The binder covered a patch of loops and adjoining helices on a GIY-YIG domain-containing protein from a viral metagenome. The loops offered mostly polar side chains and backbone groups, while the helices presented valines and a tyrosine alongside charged residues.

Target sequence: MENDENDENDEHDENINNIVKEEWYCYILRNKQQRYSHLTYNGSTNNPKRRLRQHNEEIAGGARYTHGRNGGWEIYALLTGFIDHKNALSCEWRIKHTNGKPGKRPSNHLGVVGRIVGLNEILKLSKWTSKCLVENKDVNYRLYIAEDMAKYINNNDLPDNIDVISGIPEF

Starting minibinder, 76 residues: MTAEEFKQKLAKEVLEENKNKTFKNWKESVKYMKKIQKELYKITRAEKVYTEPEVDDIVEYILAILNKKFLDQEQQ

In silico complex, binder last:
Amino acid sequence: MENDENDENDEHDENINNIVKEEWYCYILRNKQQRYSHLTYNGSTNNPKRRLRQHNEEIAGGARYTHGRNGGWEIYALLTGFIDHKNALSCEWRIKHTNGKPGKRPSNHLGVVGRIVGLNEILKLSKWTSKCLVENKDVNYRLYIAEDMAKYINNNDLPDNIDVISGIPEF
Amino acid sequence: MTAEEFKQKLAKEVLEENKNKTFKNWKESVKYMKKIQKELYKITRAEKVYTEPEVDDIVEYILAILNKKFLDQEQQ
């Protein structure tokens, strides 16, 4: 259960950030290697650049699921605007468990495209989980989506608090 | 046959079998995906030469392709 709750260790990388508000992200990875092109992974972080290097085994600290695949991981969906770390962790859990239940996502939410189908559904939720104290309508989220995947986002169906941007930011 | 060779062969067969498959709505495609998932596990396990991680990889690969195909039909 390594990627379910305790995926974040980068929040203290910058000493001057005690003055600057931290920005938390939820991300979904895909793999550029043909043999792994169906595989996905999701997590959360306050430092996407460093986290991606960890997943790609350029530095230590990756995840069991992403390890041993000779790198090739890239972010293709990136959500931000979370009010705090706990808010992002709740969303991370919901991205992994799109029906709100532990275990595997529904079969139609599997794969690179399936993850985006699931994302469309969960972005309409009033709260990520029943225990969230903050309603999503009161938070302004930005969703960055890879250009080749933007067509799978149903922007007209999403709540007004979700701003969809084509392209993943450079870090 | 290696797991990778079987995966590619089965994917080709499943895609061919489903090339003209259409659905009334997304909900019906979800039901079909559940049925196909069960059948793919049965077929793949019947080979009796693949580990469970290999079985999972074969099935998930094929389901990911089908999800994309069926969603692309809806997007016009």
């Amino acid at each position: 259960m390594e990627n379910d709750e305790n995926d974040e260790n980068d929040e203290h990388d910058e000493n001057i950030n005690n003055i600057v508000k931290e920005e938390w992200y939820c991300y979904i990875l895909r793999n550029k290697q043909q043999r792994y092109s169906h595989l996905t992974y999701n997590g959360s972080t306050n430092n996407p650049k460093r986290r991606l290097r960890q997943h790609n085994e350029e530095i230590a600290g990756g995840a069991r699921y992403t390890h041993g695949r000779n790198g090739g991981w890239e972010i293709y969906a990136l959500l931000t605007g979370f009010i705090d770390h706990k808010n992002a962790l709740s969303c991370e859990w919901r991205i992994k468990h799109t029906n709100g239940k532990p275990g595997k996502r529904p079969s139609n939410h599997l794969g690179v495209v399936g993850r985006i189908v699931g994302l469309n559904e969960i972005l309409k939720l009033s709260k990520w989980t029943s225990k969230c104290l903050v309603e999503n309508k009161d938070v302004n989220y930005r969703l960055y989506i890879a250009e080749d995947m933007a067509k799978y986002i149903n922007n007209n169906d999403l709540p007004d608090n979700i701003d969809v941007i084509s392209g993943i930011p450079e870090f | 046959m290696t797991a990778e060779e079987f995966k590619q062969k089965l994917a080709k067969e499943v895609l061919e079998e489903n090339k003209n498959k259409t659905f009334k709505n997304w909900k019906e495609s979800v039901k079909y995906m559940k049925k196909i998932q069960k059948e793919l596990y049965k077929i793949t396990r019947a080979e009796k030469v693949y580990t469970e991680p290999e079985v999972d990889d074969i099935v998930e690969y094929i389901l990911a392709i089908l999800n994309k195909k069926f969603l692309d039909q809806e997007q016009q």

Every gain, loss and neutral effect described here was estimated by computation rather than measured, as was every structure.

At the start, helix 3 of the binder supplied most of the interface. Its Asp57, Glu60, Tyr61 and Asn67 met the target loops at His38, Lys104, Ser107, Asn108 and Leu110, while its Lys68, Leu71 and Asp72 met the target helices at Val113, Val117 and Tyr152. Binder helix 2 added Trp26 and Val30 beside target Asn108. Each mutant was made from, and compared with, the best binder so far, called the working design.

## Mutant 1

Together, K68R and D72I were predicted to destabilize the complex severely. On binder helix 3, Lys68 had rested against target Val113, and Asp72 had hydrogen-bonded to target Tyr152. Isoleucine cannot form that side-chain bond, and arginine has a broader tip than lysine. Either could have mattered, but the mutant could not be placed reliably on the target, and the starting design was retained.

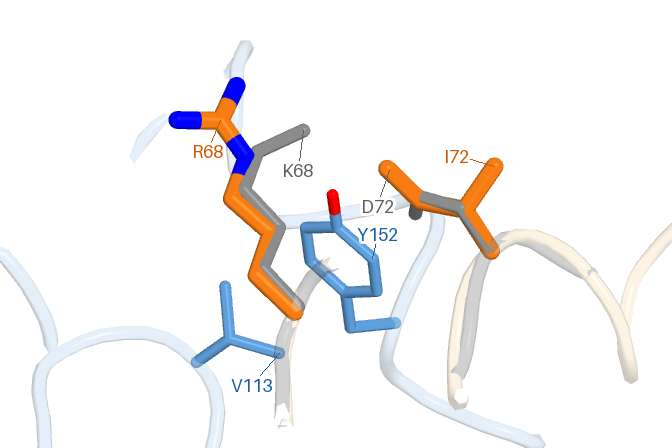
K68R and D72I near target Val113 and Tyr152, with old side chains in gray, new ones in orange and target residues in blue. These views use one predicted model apiece and draw its polar contacts as dashes; only those that persist from model to model count as bonds in the text.

## Mutant 2

Predicted affinity was much higher with L71Y, which entered the working design. Like the leucine before it, this helix 3 tyrosine lay against target Val113, Val117 and Tyr152, and binder Met33 gained a contact with target Ser107. The larger aromatic ring probably covered the same hydrophobic patch more fully.

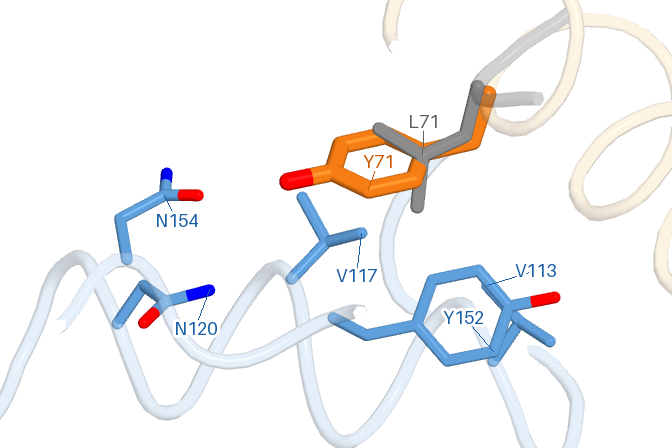
L71Y among target Val113, Val117, Asn120, Tyr152 and Asn154.

## Mutant 3

M33V with D56N came out ahead in the prediction, and both were carried forward. On binder helix 2, Val33 preserved methionine's contact with target Ser107 using a shorter, less flexible side chain, and binder Tyr71 gained a hydrogen bond to the backbone of target Tyr152. Against this, binder positions 56 and 60 lost their salt bridges to target Lys104, and binder Leu63 drew back from target Leu110. These mixed changes did not clearly explain the gain or assign it to either mutation.

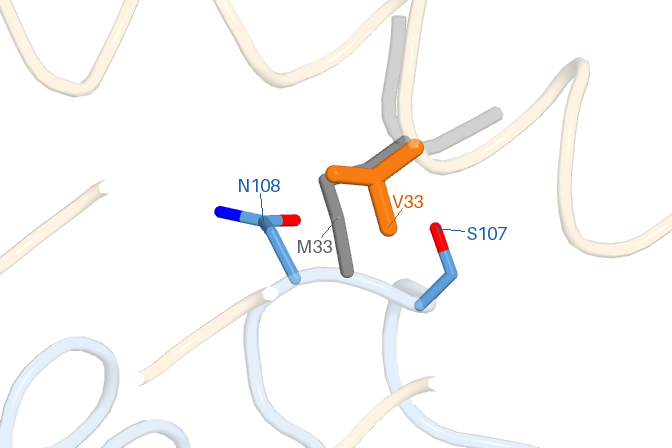
M33V beside target Ser107 and Asn108.

## Mutant 4

With W26N, N67H and Q75W, predicted binding was far weaker, and the set was dropped. Binder Asn67 had hydrogen-bonded to the target backbone at Ser107 and Leu110, binder Trp26 had leaned on target Asn108 and Val117, and binder Gln75 had only grazed target Lys151. No dependable arrangement emerged for the mutant. A histidine ring may have been unable to reproduce the amide's fit to the loop, although the other mutations could have contributed.

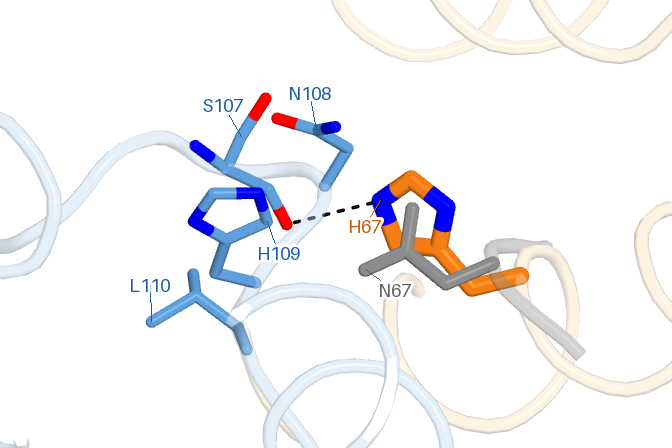
N67H at the target loop from Ser107 to Leu110.

## Mutant 5

K34Q, L63Q and Y71M left predicted affinity essentially unchanged and were not adopted. Binder Met71 still covered target Val113, Val117 and Tyr152, but lacked the tyrosine's hydrogen bonds to target Asn154 and the Tyr152 backbone. Binder Gln63 settled more closely against target Ser107 and Leu110, binder Asn56 gained a hydrogen bond to target Lys104, and position 34 stayed peripheral. Gains along the loop may have offset the loss at position 71.

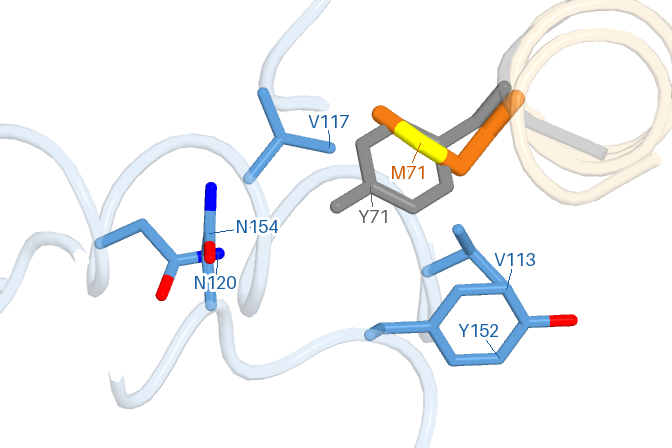
Y71M with target Val113, Val117, Asn120, Tyr152 and Asn154.

## Mutant 6

The pair E60Q and K68L came out far behind in the prediction and was discarded. Binder Glu60 had only skimmed target His38 and Leu110, whereas binder Lys68 had lain against target Val113. The mutant's placement was too uncertain to give new contacts. Leucine might seem a natural partner for valine, but it lacks lysine's reach and charged tip, which may have been needed here.

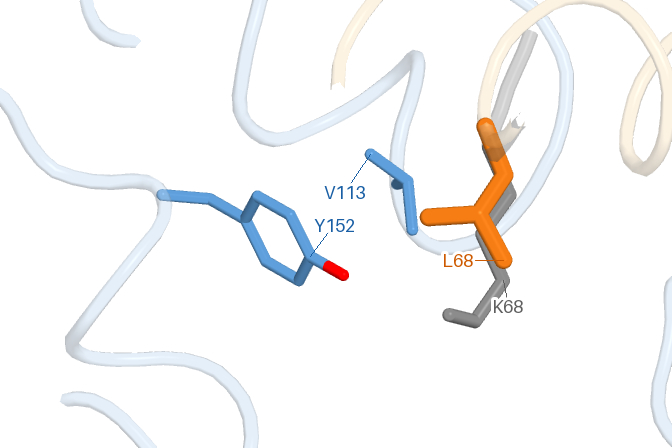
K68L near target Val113 and Tyr152.

## Mutant 7

Combining Q37E, D57Q and K68R lowered predicted affinity sharply, so the working design stood. Binder Gln37 had contacted target Ser107, binder Asp57 had hydrogen-bonded to target His38, and binder Lys68 had met target Val113. What replaced these contacts could not be modelled with confidence. The recurrence of K68R from mutant 1 cast suspicion on arginine without isolating its effect.

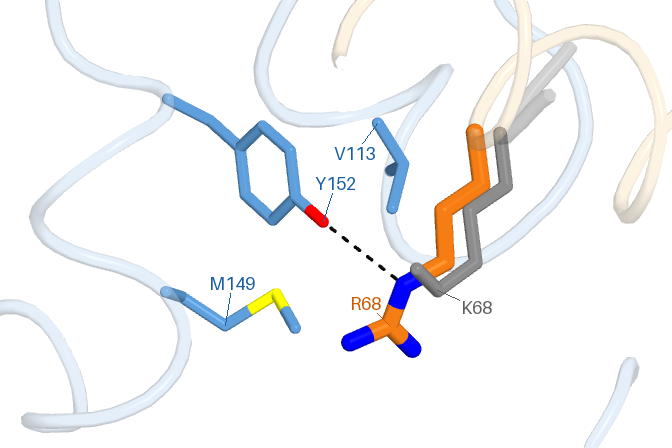
K68R near target Val113, Met149 and Tyr152.

## Mutant 8

Q75L alone was predicted to stabilize the complex and was kept. Near the end of binder helix 3, glutamine had scarcely reached target Lys151, whereas leucine nestled against both Lys151 and Tyr152. A nonpolar side chain plausibly suited the lysine's hydrocarbon stem and the tyrosine ring. Binder Leu63 and Asp72 also gained packing against target Leu110 and Tyr152, respectively, though binder Tyr71 lost its bond to the target backbone.

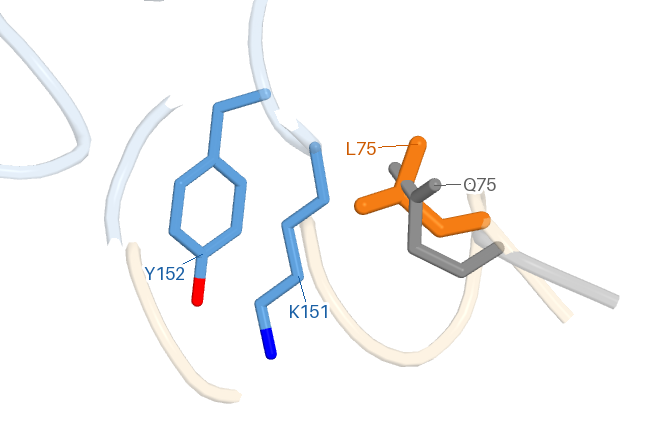
Q75L beside target Lys151 and Tyr152.

## Mutant 9

V33D, L63E and K68L gave much weaker predicted binding and were set aside. The original binder residues had touched target Ser107, Leu110 and Val113, respectively, and the mutant had no trustworthy bound position. Putting carboxylates at nonpolar packing positions probably carried a cost in lost hydration, but this could not be separated from the replacement of Lys68.

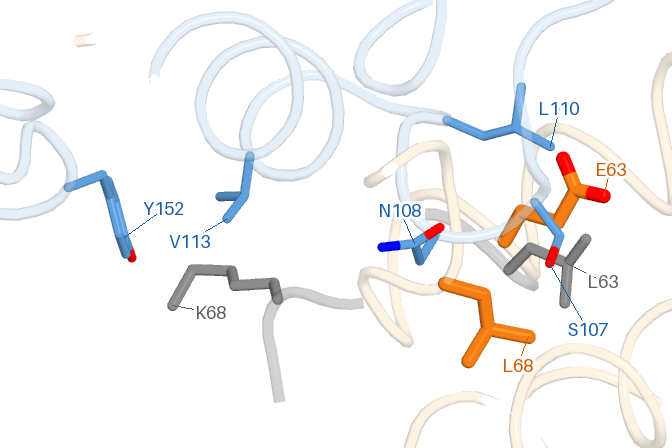
L63E and K68L overlaid on the earlier design's pose, with target Ser107, Asn108, Leu110, Val113 and Tyr152.

## Mutant 10

The single mutation E60P was predicted to destabilize the complex greatly and was rejected. Binder Glu60 had made only glancing contact with target His38 and Leu110, and proline made no persistent contact. So small a change hardly accounted for the result. More likely, proline, which lacks a backbone amide hydrogen, distorted helix 3 and with it the main binding surface.

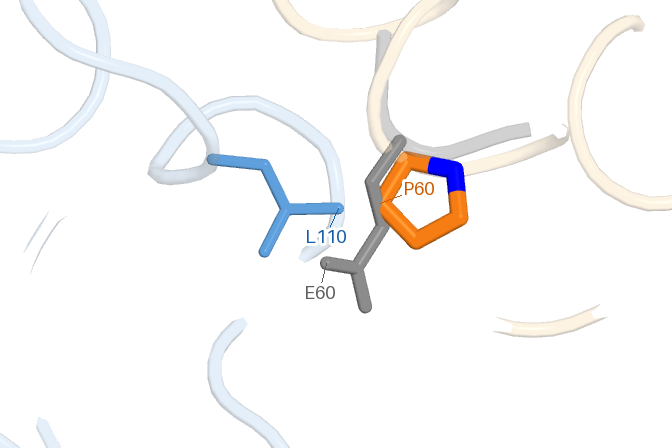
E60P near target Leu110.

## Mutant 11

R45K came out about level in the prediction and was not retained. Neither arginine nor lysine at this helix 2 position engaged the target consistently, and the positive charge was conserved. A backbone hydrogen bond appeared between binder Lys34 and target Ser107, without evident benefit.

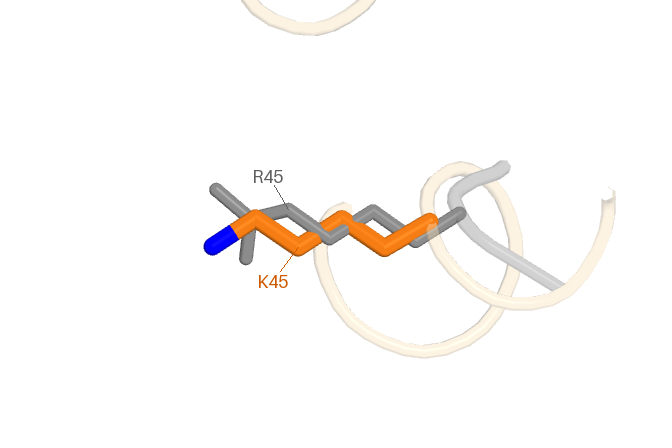
R45K, with no target residue near enough to be drawn.

## Mutant 12

Predicted binding was stronger with W26E, N56D and E74L, and all three joined the working design. Binder Asp56 restored the salt bridge to target Lys104, binder Asp72 formed one with target Lys151, and binder Tyr71 hydrogen-bonded to target Asn108. These polar gains may have outweighed the loss of packing between binder Leu63 and target Leu110.

Binder Trp26, by then only marginally in contact with target Asn108 and Val117, gave way to a glutamate close to the like charge of target Glu121, a potentially repulsive pairing. Binder position 74 had no lasting target contact before or after. No single mutation could be credited.

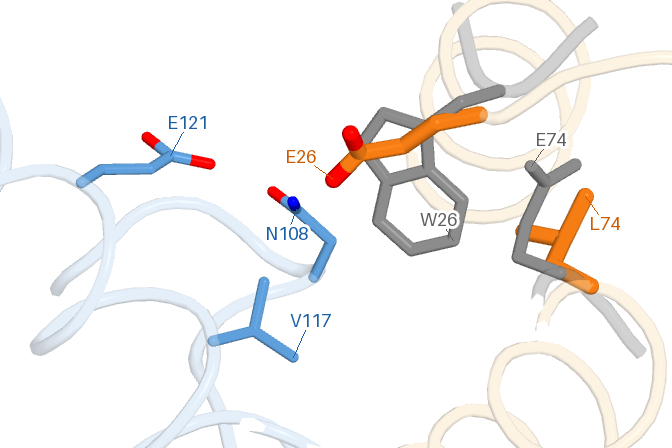
W26E and E74L, with target Asn108, Val117 and Glu121.

## Mutant 13

V30I, Q37E and T44V, all on helix 2, had no appreciable effect on predicted affinity and were left out. Binder Ile30 and Glu37 kept their predecessors' contacts with target Asn108 and Ser107, respectively, and position 44 remained outside the interface. The tolerance of Q37E here suggested that it had not been the main liability in mutant 7.

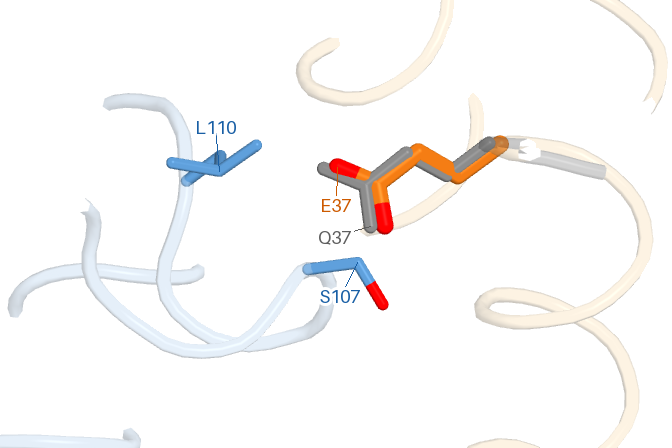
Q37E beside target Ser107 and Leu110.

## Mutant 14

Predicted affinity was lower with V33L and Y41L, and neither was kept. On binder helix 2, Leu41 could not make the hydrogen bond that tyrosine had formed with target Lys104, and the larger Leu33 met target Asn108 instead of Ser107. Binder Asn67 likewise switched a backbone partner from target Ser107 to Asn108, while binder Gln37 and Ala64 lost contact with target Ser107 and His38, respectively. The pattern suggested a less favorable seating against the loops.

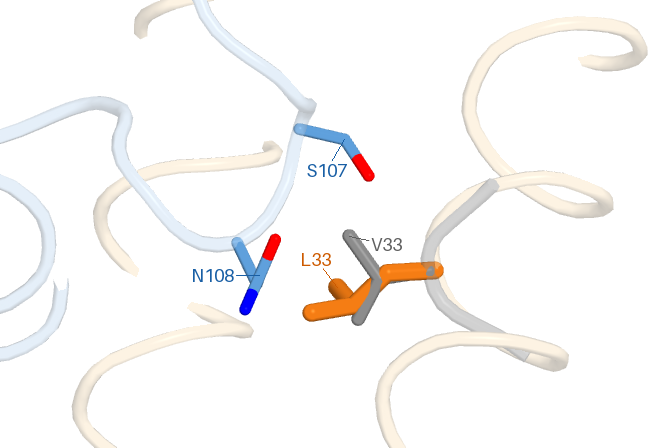
V33L next to target Ser107 and Asn108.

## Mutant 15

The mutant carrying E60Q, N67V and Y71W fell far behind in the prediction and went no further. Binder Glu60 had been marginal, but binder Asn67 had bonded to the target loop backbone, and binder Tyr71 had bonded to target Asn108 while covering Val113 and Val117. The new contacts could not be assigned reliably. Valine has no side-chain hydrogen-bonding group, and tryptophan may have been too bulky, so either was a plausible cause.

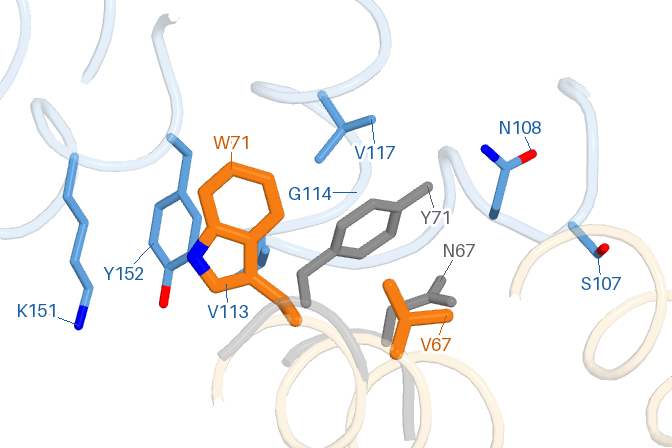
Y71W and N67V overlaid on the earlier design's pose, with target residues including Ser107, Asn108, Val113, Val117 and Tyr152.

## Mutant 16

K7T, Y61N and N67L were predicted to destabilize the complex markedly, leaving the working design unchanged. Binder Leu67 still touched target Asn108 but lost the hydrogen bonds to the Ser107 and Leu110 backbone. Target His38 stayed in contact with binder position 61 and gained packing from Asp57, but lost Ala64 and a faint contact with position 7 on helix 1. A renewed salt bridge between binder Glu60 and target Lys104 did not compensate. The missing backbone bonds were the likeliest explanation, though N67L was not tested alone.

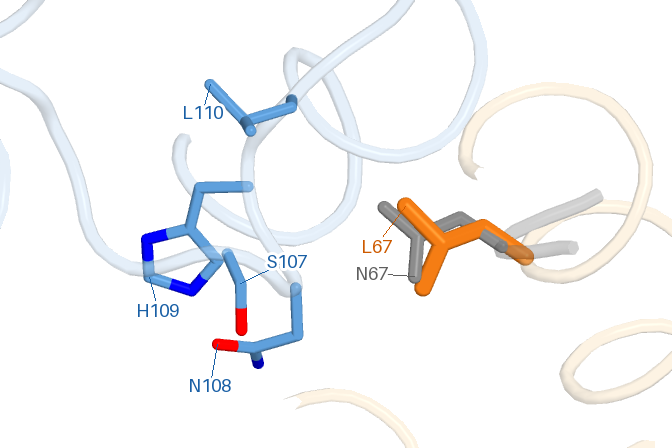
N67L at the target loop from Ser107 to Leu110.

## The final design and the target's preferences

Mutant 12 was the best design overall, with a confidently modelled interface and far higher predicted affinity than the start. It carried W26E, M33V, L71Y, E74L and Q75L, position 56 having returned to aspartate.

Final sequence: MTAEEFKQKLAKEVLEENKNKTFKNEKESVKYVKKIQKELYKITRAEKVYTEPEVDDIVEYILAILNKKFYDQLLQ

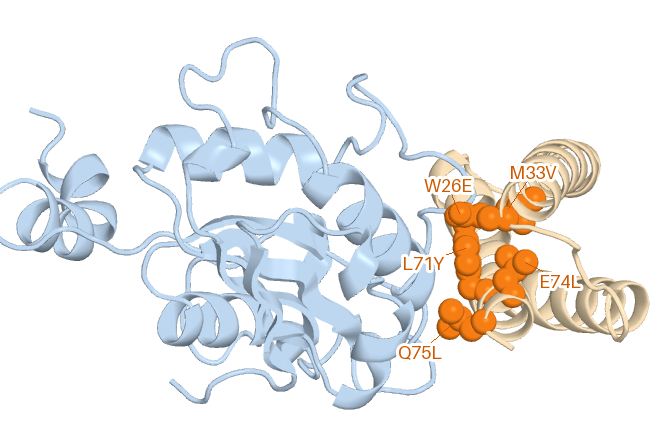
The final complex, with the target in pale blue, the binder in pale orange and side chains that differ from the start as orange spheres.

The predictions favored an intact binder helix 3 with good nonpolar coverage of the target helices. Single mutations gave the clearest evidence, supporting tyrosine at binder position 71 over target Val113 and Val117, and leucine at 75 against target Lys151 and Tyr152. They also appeared to favor keeping the binder's Asn67, whose small amide bonded to the target loop backbone, and its long, flexible Lys68 beside target Val113. Every mutant that replaced either fared far worse, although each carried other mutations too.

Around this core, the favored design placed a compact Val33 against target Ser107, Tyr41 and Asp56 toward target Lys104, Asp57 and Tyr61 at target His38, and Asp72 by target Lys151 and Tyr152. Support for these individual choices was less direct, and predicted binding improved in combinations that both removed and restored Asp56. The predictions argued against proline at binder position 60 and, more tentatively, against acidic residues at 33 and 63 or the pairing of leucines at 33 and 41.